# Mutating a nanobody against a transglutaminase-like protein

The target was a transglutaminase-like domain-containing protein from an Alphaproteobacteria bacterium, possibly represented by a single domain.

Target sequence: MPVQPTIGRMSLSEAQAYLNGGLVGLDVFQLREGVPPISEALRSGRLRYERRDEEEHWKNIREIWADGFGDCEDLASAIAAELIFFRGHRAELRLFRVRPGLVHAVAVDLTTGEVYDPSRTGGMGAP

Starting nanobody (VHH) sequence: EVQLVESGGGLVQAGGSLRLSCAASGFTLSSYMTTWYRQAPGKEREWVAAITSDGRLNYADSVKGRFTISRDNSKNTVYLQMNSLKPEDTAVYYCNVLYLSEDSGPKKYWGQGTQVTVSS

Backbone model:
């Protein structure tokens, strides 16, 4: 398993850059290898969004399937990767602060302007 | 106050043309991605076309070659030129601006819509 940096030592912008350059790229690679996309499974409830309370490990798509859930960074990275791989769109993960101590992640389709919020099953749509 | 106002809709015969306008107030349109969507009764909202802040143009396959999106920065307005209109283009057309902020996350600002009706 590749070593992930300590999130607490990065700014929000640095974490966003790292996730887009690292995790999204790994997810694209796994989709190319035939790992199933997660968007439909997330809509159907086969895979779930779960917020974590402790130190986090950012899951790639294989790990999301193995565990049956991911948090917002995991799922937004996977959705961005699906937009890139299956649609050929420009896409990325975006981080933002909901309130002090709470960060959220969404996938943004930079070709169409669509926003996919993994905490809202079916509400924002999926690729 | 941020506002988007669509205009230029109406009734037109198949094969005809219309130009829709999306005029912005309270912010500068050219700093953001502007998108046209449409929604026919009983159907899901459908993405139509987009112009990015740096001027890239993207179109849905169903309208490519018939519709053209453009921006006039001096009028703070985005246009959708619709040619060779078909009955299936009948819908309420909405413009939308995507605002991306490091501090508040993505926000989408919508207009009220303008009706386009294409008669056969």
């Amino acid at each position: 398993m590749p070593v992930q940096p300590t999130i607490g030592r990065m700014s929000l912008s640095e974490a966003q850059a790292y996730l887009n350059g690292g995790l999204v790229g790994l997810d694209v690679f796994q989709l190319r290898e035939g790992v199933p996309p997660i968007s439909e499974a997330l809509r159907s409830g086969r895979l779930r969004y779960e917020r974590r309370d402790e130190e986090e490990h950012w899951k790639n798509i294989r790990e999301i399937w193995a565990d049956g859930f991911g948090d917002c960074e995991d799922l937004a990275s996977a959705i961005a990767a699906e937009l890139i791989f299956f649609r050929g769109h420009r896409a990325e993960l975006r981080l933002f602060r909901v309130r002090p101590g709470l960060v959220h992640a969404v996938a943004v389709d930079l070709t169409t302007g669509e926003v996919y919020d993994p905490s809202r099953t079916g509400g924002m749509g999926a690729p | 106050e941020v506002q988007l106002v669509e205009s230029g809709g109406g009734l037109v015969q198949a094969g005809g043309s219309l130009r829709l306008s999306c005029a912005a107030s309270g912010f500068t349109l050219s700093s953001y991605m502007t998108t046209w969507y449409r929604q026919a009764p009983g159907k899901e909202r459908e993405w139509v076309a987009a112009i990015t802040s740096d001027g890239r143009l993207n179109y849905a396959d169903s309208v490519k070659g018939r519709f053209t999106i453009s921006r006039d920065n001096s009028k703070n307005t985005v246009y959708l030129q619709m040619n060779s209109l078909k009955p299936e283009d009948t819908a309420v057309y909405y413009c939308n601006v995507l605002y991306l902020s490091e501090d508040s996350g993505p926000k989408k600002y919508w207009g009220q819509g303008t009706q386009v009706t294409v008669s056969s």

Residues are numbered sequentially along each chain, without an antibody numbering scheme. Every structure and binding outcome was computed, and none was measured.

The site comprised target strands bearing Arg94, Phe96, Val106, Val108 and Gly113 to Val115, together with loop residues Arg90 and Leu110 to Thr112. The nanobody's CDR3 lay over the strands, while CDR1 and CDR2 approached the loops. In its framework, Tyr37 hydrogen-bonded to target Glu114 and Trp47 to the backbone of target Thr112. Each round mutated the current lead, the best design up to that point.

## Round 1: Lys108→Glu

Lys108→Glu was predicted to impair binding severely. This CDR3 lysine had formed a salt bridge with target Glu114 and a hydrogen bond to the backbone of Gly113, and the variant had no reliable pose. Glutamate cannot normally donate that bond and would face a like charge, which plausibly explained the loss.

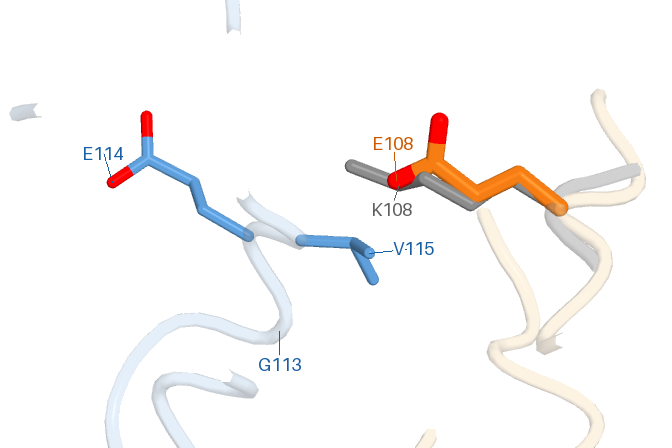
Lys108→Glu near target Gly113, Glu114 and Val115, with the old side chain in gray, the new one in orange and target residues in blue. The close-ups each come from a single predicted structure, whose polar contacts are dashed; the text counts only contacts that most of the models share.

## Round 2: Leu98→Ile and Lys108→Tyr

With Leu98→Ile and Lys108→Tyr, the predicted binding outlook was strongly negative. Leu98 in CDR3 had rested against target Gly113, beside the lysine's polar contacts, but the variant could not be placed with confidence. Isoleucine branches closer to the backbone than leucine, and tyrosine lacks the positive charge, so either could have been responsible.

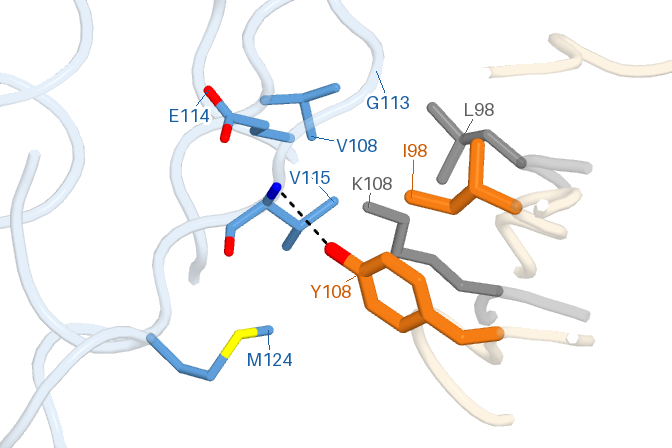
Leu98→Ile and Lys108→Tyr near target Val108, Gly113, Glu114 and Val115.

## Round 3: Pro106→Asn

The Pro106→Asn variant performed far worse than the current lead in the prediction. The CDR3 proline had nestled against target Phe96, Val106 and Val115, and no dependable pose survived its replacement. A polar amide probably suited this hydrophobic patch poorly, and the loop may also have missed proline's rigidity.

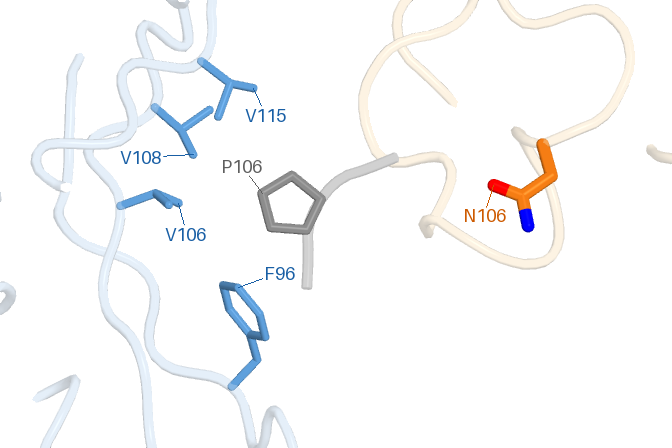
Pro106→Asn near target Phe96, Val106, Val108 and Val115, with the variant laid onto the earlier design's pose.

## Round 4: Leu98→Met

Leu98→Met gave a much weaker predicted binder than the current lead. Methionine kept leucine's contact with target Gly113 and also reached target Val108, so the contacts did not explain the decline. The longer, more flexible side chain may have fitted less well than compact leucine.

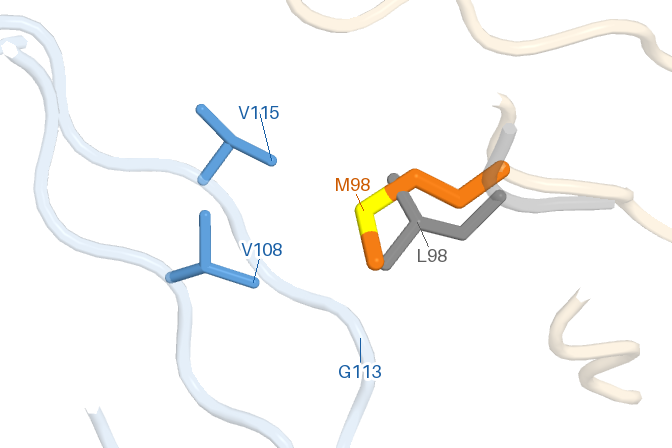
Leu98→Met beside target Val108, Gly113 and Val115.

## Round 5: Leu100→Tyr and Lys108→Tyr

Predicted affinity fell sharply with Leu100→Tyr and Lys108→Tyr. Leu100 in CDR3 had lain against target Arg94 and Val108, and the variant's placement was uncertain. An aromatic ring might have crowded that spot, but the lysine facing target Glu114 was removed too, so Tyr100 could not be judged separately.

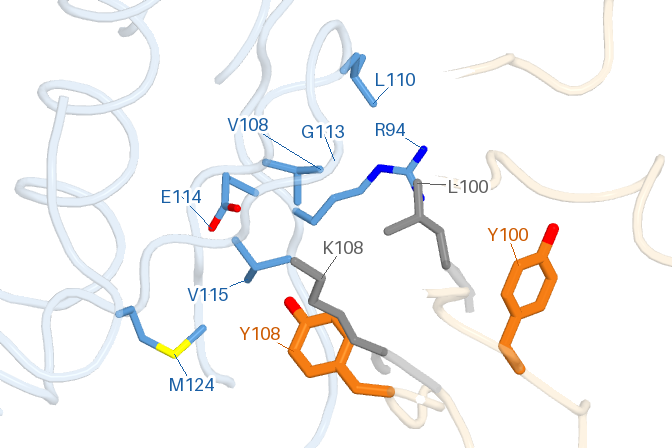
Leu100→Tyr and Lys108→Tyr near target Arg94, Val108, Gly113 and Glu114, with the variant laid onto the earlier design's pose.

## Round 6: Lys108→Ser

Lys108→Ser was a probable large impairment in the model. Again, no trustworthy pose emerged. Serine is neutral and probably too short to replace lysine's bonds to target Gly113 and Glu114. Losing the long, positive side chain therefore seemed costly even without charge repulsion.

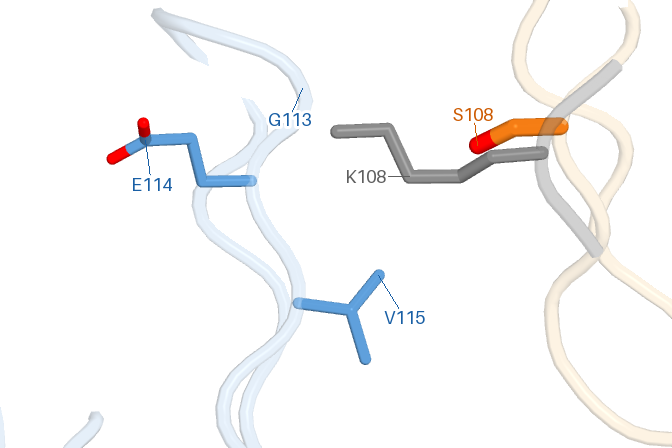
Lys108→Ser near target Gly113, Glu114 and Val115.

## Round 7: Tyr32→Thr and Met33→Ile

For Tyr32→Thr and Met33→Ile, the computed outlook was positive, and the variant became the current lead. Position 32 in CDR1 made no persistent target contact with either residue. Met33 had touched target Leu110, Thr111, Thr112 and Gly113, whereas isoleucine touched only Leu110 and Gly113. Elsewhere, the nanobody's Leu98 gained contact with target Val115, and Lys108 lost its salt bridge while keeping its backbone hydrogen bond.

The shorter, stiffer isoleucine may have let the nanobody settle more favorably, although neither mutation was tested alone.

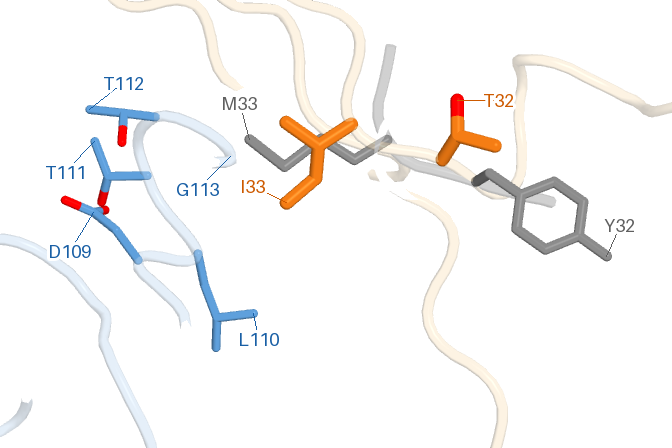
Tyr32→Thr and Met33→Ile near the target stretch from Asp109 to Gly113.

## Round 8: Asn58→Phe and Gly105→Ser

Against the target, the variant with Asn58→Phe and Gly105→Ser was predicted to perform far worse than the current lead. In CDR2, phenylalanine kept asparagine's contact with target Thr111 and added Arg90. In CDR3, serine packed against target Phe96, which glycine had only grazed.

The nanobody's Glu102 gained contacts with target Leu12 and Ser13. However, Tyr37 replaced Trp47 in bonding to the target Thr112 backbone, and Lys108 lost its bond to Gly113. The bulky ring may have shifted the binder, but the two mutations' effects could not be separated.

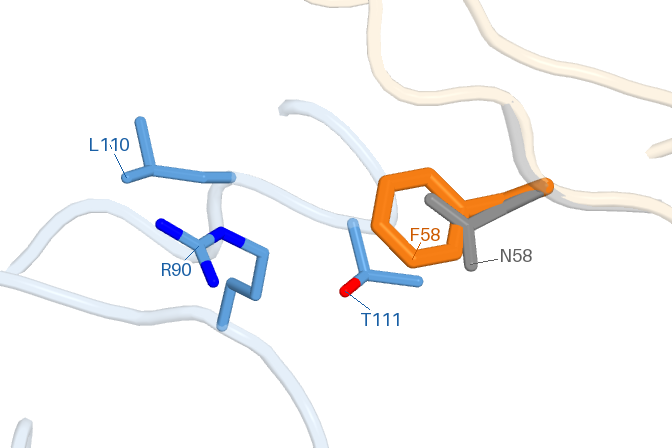
Asn58→Phe near target Arg90, Leu110 and Thr111, with the old binder laid onto the new pose.

## Round 9: Leu57→Thr

The Leu57→Thr variant was about the same as the current lead in predicted binding and was not carried forward. Neither residue at this CDR2 position made lasting contact with the target, which probably explained the tolerance for a smaller, more polar side chain.

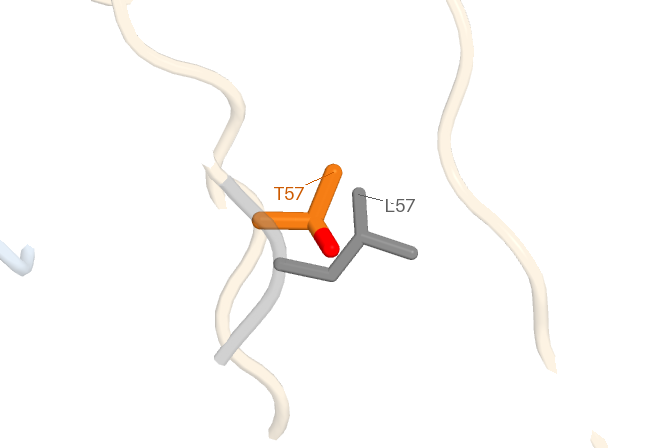
Leu57→Thr, with no target residue close enough to be drawn.

## Round 10: Lys108→Asn

Predicted affinity went down with Lys108→Asn. Lysine had been hydrogen-bonded to the target Gly113 backbone, whereas asparagine only brushed Gly113 and Val115. The bond between framework Tyr37 and target Glu114 also disappeared. Asparagine can donate hydrogen bonds but apparently lacked the reach, suggesting that length mattered here as well as charge.

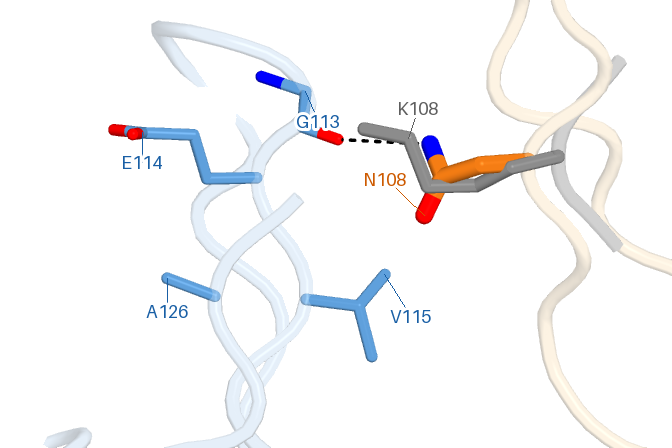
Lys108→Asn near target Gly113, Glu114 and Val115.

## Round 11: Leu98→Ala and Ser101→Gln

Together, Leu98→Ala and Ser101→Gln were predicted to be a major impairment. Leu98 had covered target Gly113 and Val115, while Ser101 in CDR3 had scarcely met Arg94. The variant yielded no credible pose. Alanine may have left a hollow against the target strand, though a contribution from the larger glutamine could not be excluded.

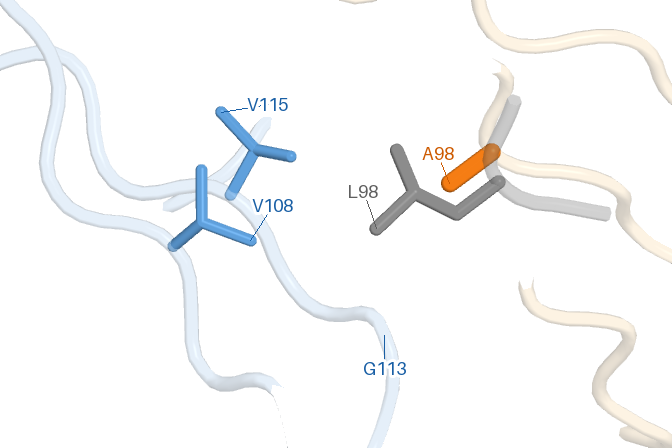
Leu98→Ala near target Val108, Gly113 and Val115.

## Round 12: Gly105→Pro

The predicted outlook for Gly105→Pro was favorable, and this variant became the current lead. Proline packed against target Phe96, where glycine had made only glancing contact. The nanobody's Glu102 now touched target Leu12, hydrogen-bonded to Ser13 and formed a backbone-to-backbone hydrogen bond with Arg97, although Lys108 lost its bond to Gly113.

Serine had also reached Phe96 in round 8, so that contact alone did not guarantee a gain. Consecutive prolines at 105 and 106 may have stiffened CDR3 in a shape that presented Glu102 to the target.

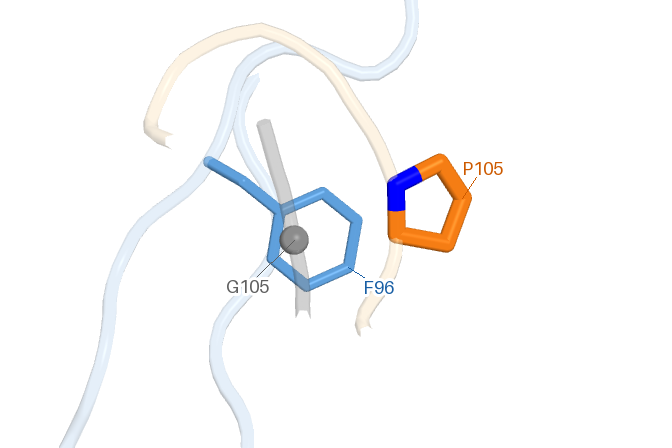
Gly105→Pro beside target Phe96.

## Round 13: Thr52→Arg and Pro105→Ile

The variant carrying Thr52→Arg and Pro105→Ile performed far worse than the current lead in the model. Thr52 in CDR2 had skimmed target Arg90 and Leu110, and arginine placed a positive charge near Arg90, which the nanobody's Arg56 already approached.

Isoleucine still packed against target Phe96, and Lys108 regained its bond to Gly113. However, Glu102 lost its contact with target Leu12, along with its backbone bond and a salt bridge to Arg97. Charge repulsion, a looser CDR3 or both could have accounted for the result.

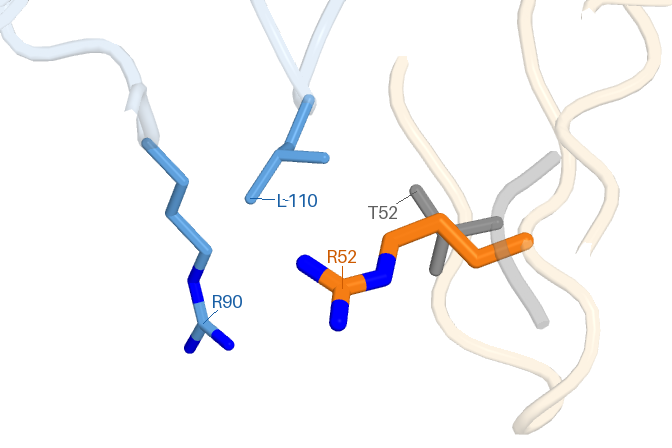
Thr52→Arg near target Arg90 and Leu110.

## Round 14: Leu29→Ser and Tyr99→Ile

Leu29→Ser and Tyr99→Ile produced a stronger predicted binder, which became the current lead. Neither position 29 in CDR1 nor position 99 in CDR3 engaged the target consistently, before or after mutation. The contacts thus offered no explanation, and an indirect effect of either mutation on loop shape remained conjecture.

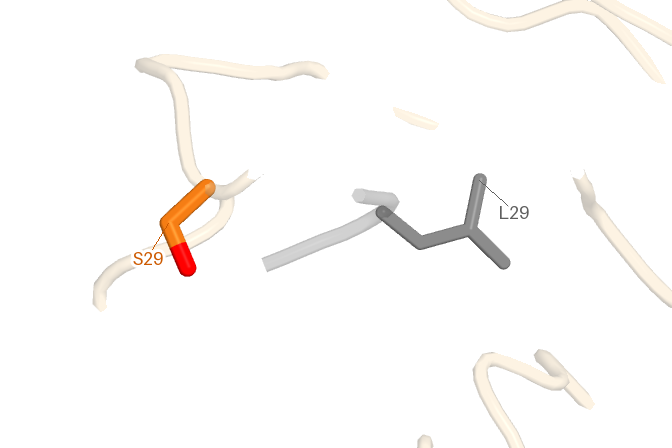
Leu29→Ser, with the old binder laid onto the new pose and no target residue close enough to be drawn.

## Round 15: Glu102→Ser and Lys108→Ser

Predicted affinity decreased with Glu102→Ser and Lys108→Ser. Ser102 retained the backbone bond to target Arg97 but lost glutamate's salt bridge to that residue and its contacts with Leu12 and Ser13. Lys108, which in the current lead was again paired with target Glu114, gave way to a serine with no stable contact.

In the framework, Tyr37 took over the bond to the target Thr112 backbone from Trp47, which gained contact with Thr111. Removing the charge pairs probably drove the decline, but each mutation's share was unresolved.

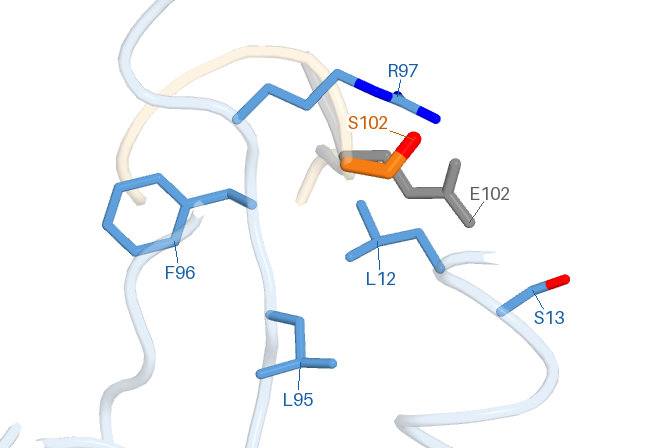
Glu102→Ser near target Leu12, Ser13, Phe96 and Arg97.

## The final design

The best design came from round 14 and carried Leu29→Ser, Tyr32→Thr, Met33→Ile, Tyr99→Ile and Gly105→Pro. It was predicted to bind far better than the starting nanobody, with a confidently modelled interface.

Final sequence: EVQLVESGGGLVQAGGSLRLSCAASGFTSSSTITTWYRQAPGKEREWVAAITSDGRLNYADSVKGRFTISRDNSKNTVYLQMNSLKPEDTAVYYCNVLILSEDSPPKKYWGQGTQVTVSS

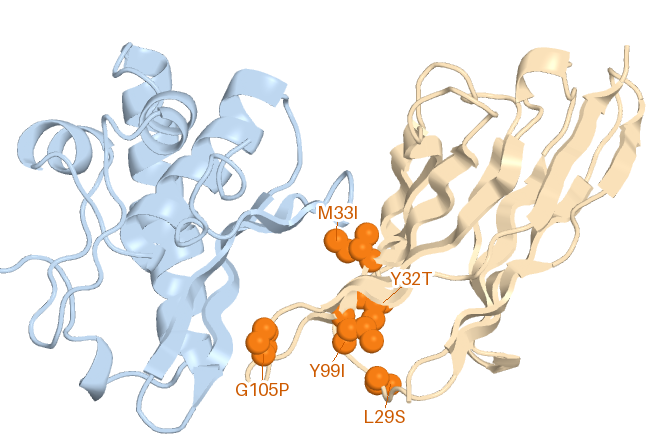
The final complex, with the target in pale blue, the binder in pale orange and side chains that differ from the start as orange spheres.

## What this target wants from a binder

The predictions favored compact nonpolar CDR3 side chains over the target strands: Leu98 on Gly113 and Val115, Pro105 on Phe96, and Pro106 on Phe96 and Val115. Leu100 covered target Arg94 and Val108, though it was never mutated alone.

They also favored complementary charges around this patch. The long, positive Lys108 faced target Glu114, and every variant that replaced it fared worse. The acidic Glu102 and Asp103 paired with target Arg97, with Glu102 also reaching Leu12 and Ser13. In the preferred design, Ile33 and Asn58 rested on the target stretch from Leu110 to Gly113, and framework Tyr37 and Trp47 hydrogen-bonded to target Glu114 and the Thr112 backbone, respectively.

The predictions argued against short or acidic residues at binder position 108, methionine at 98 and asparagine at 106. On weaker evidence from paired mutations, they also disfavored other replacements of Leu98, aromatic bulk at 58 or 100, and added positive charge near target Arg90.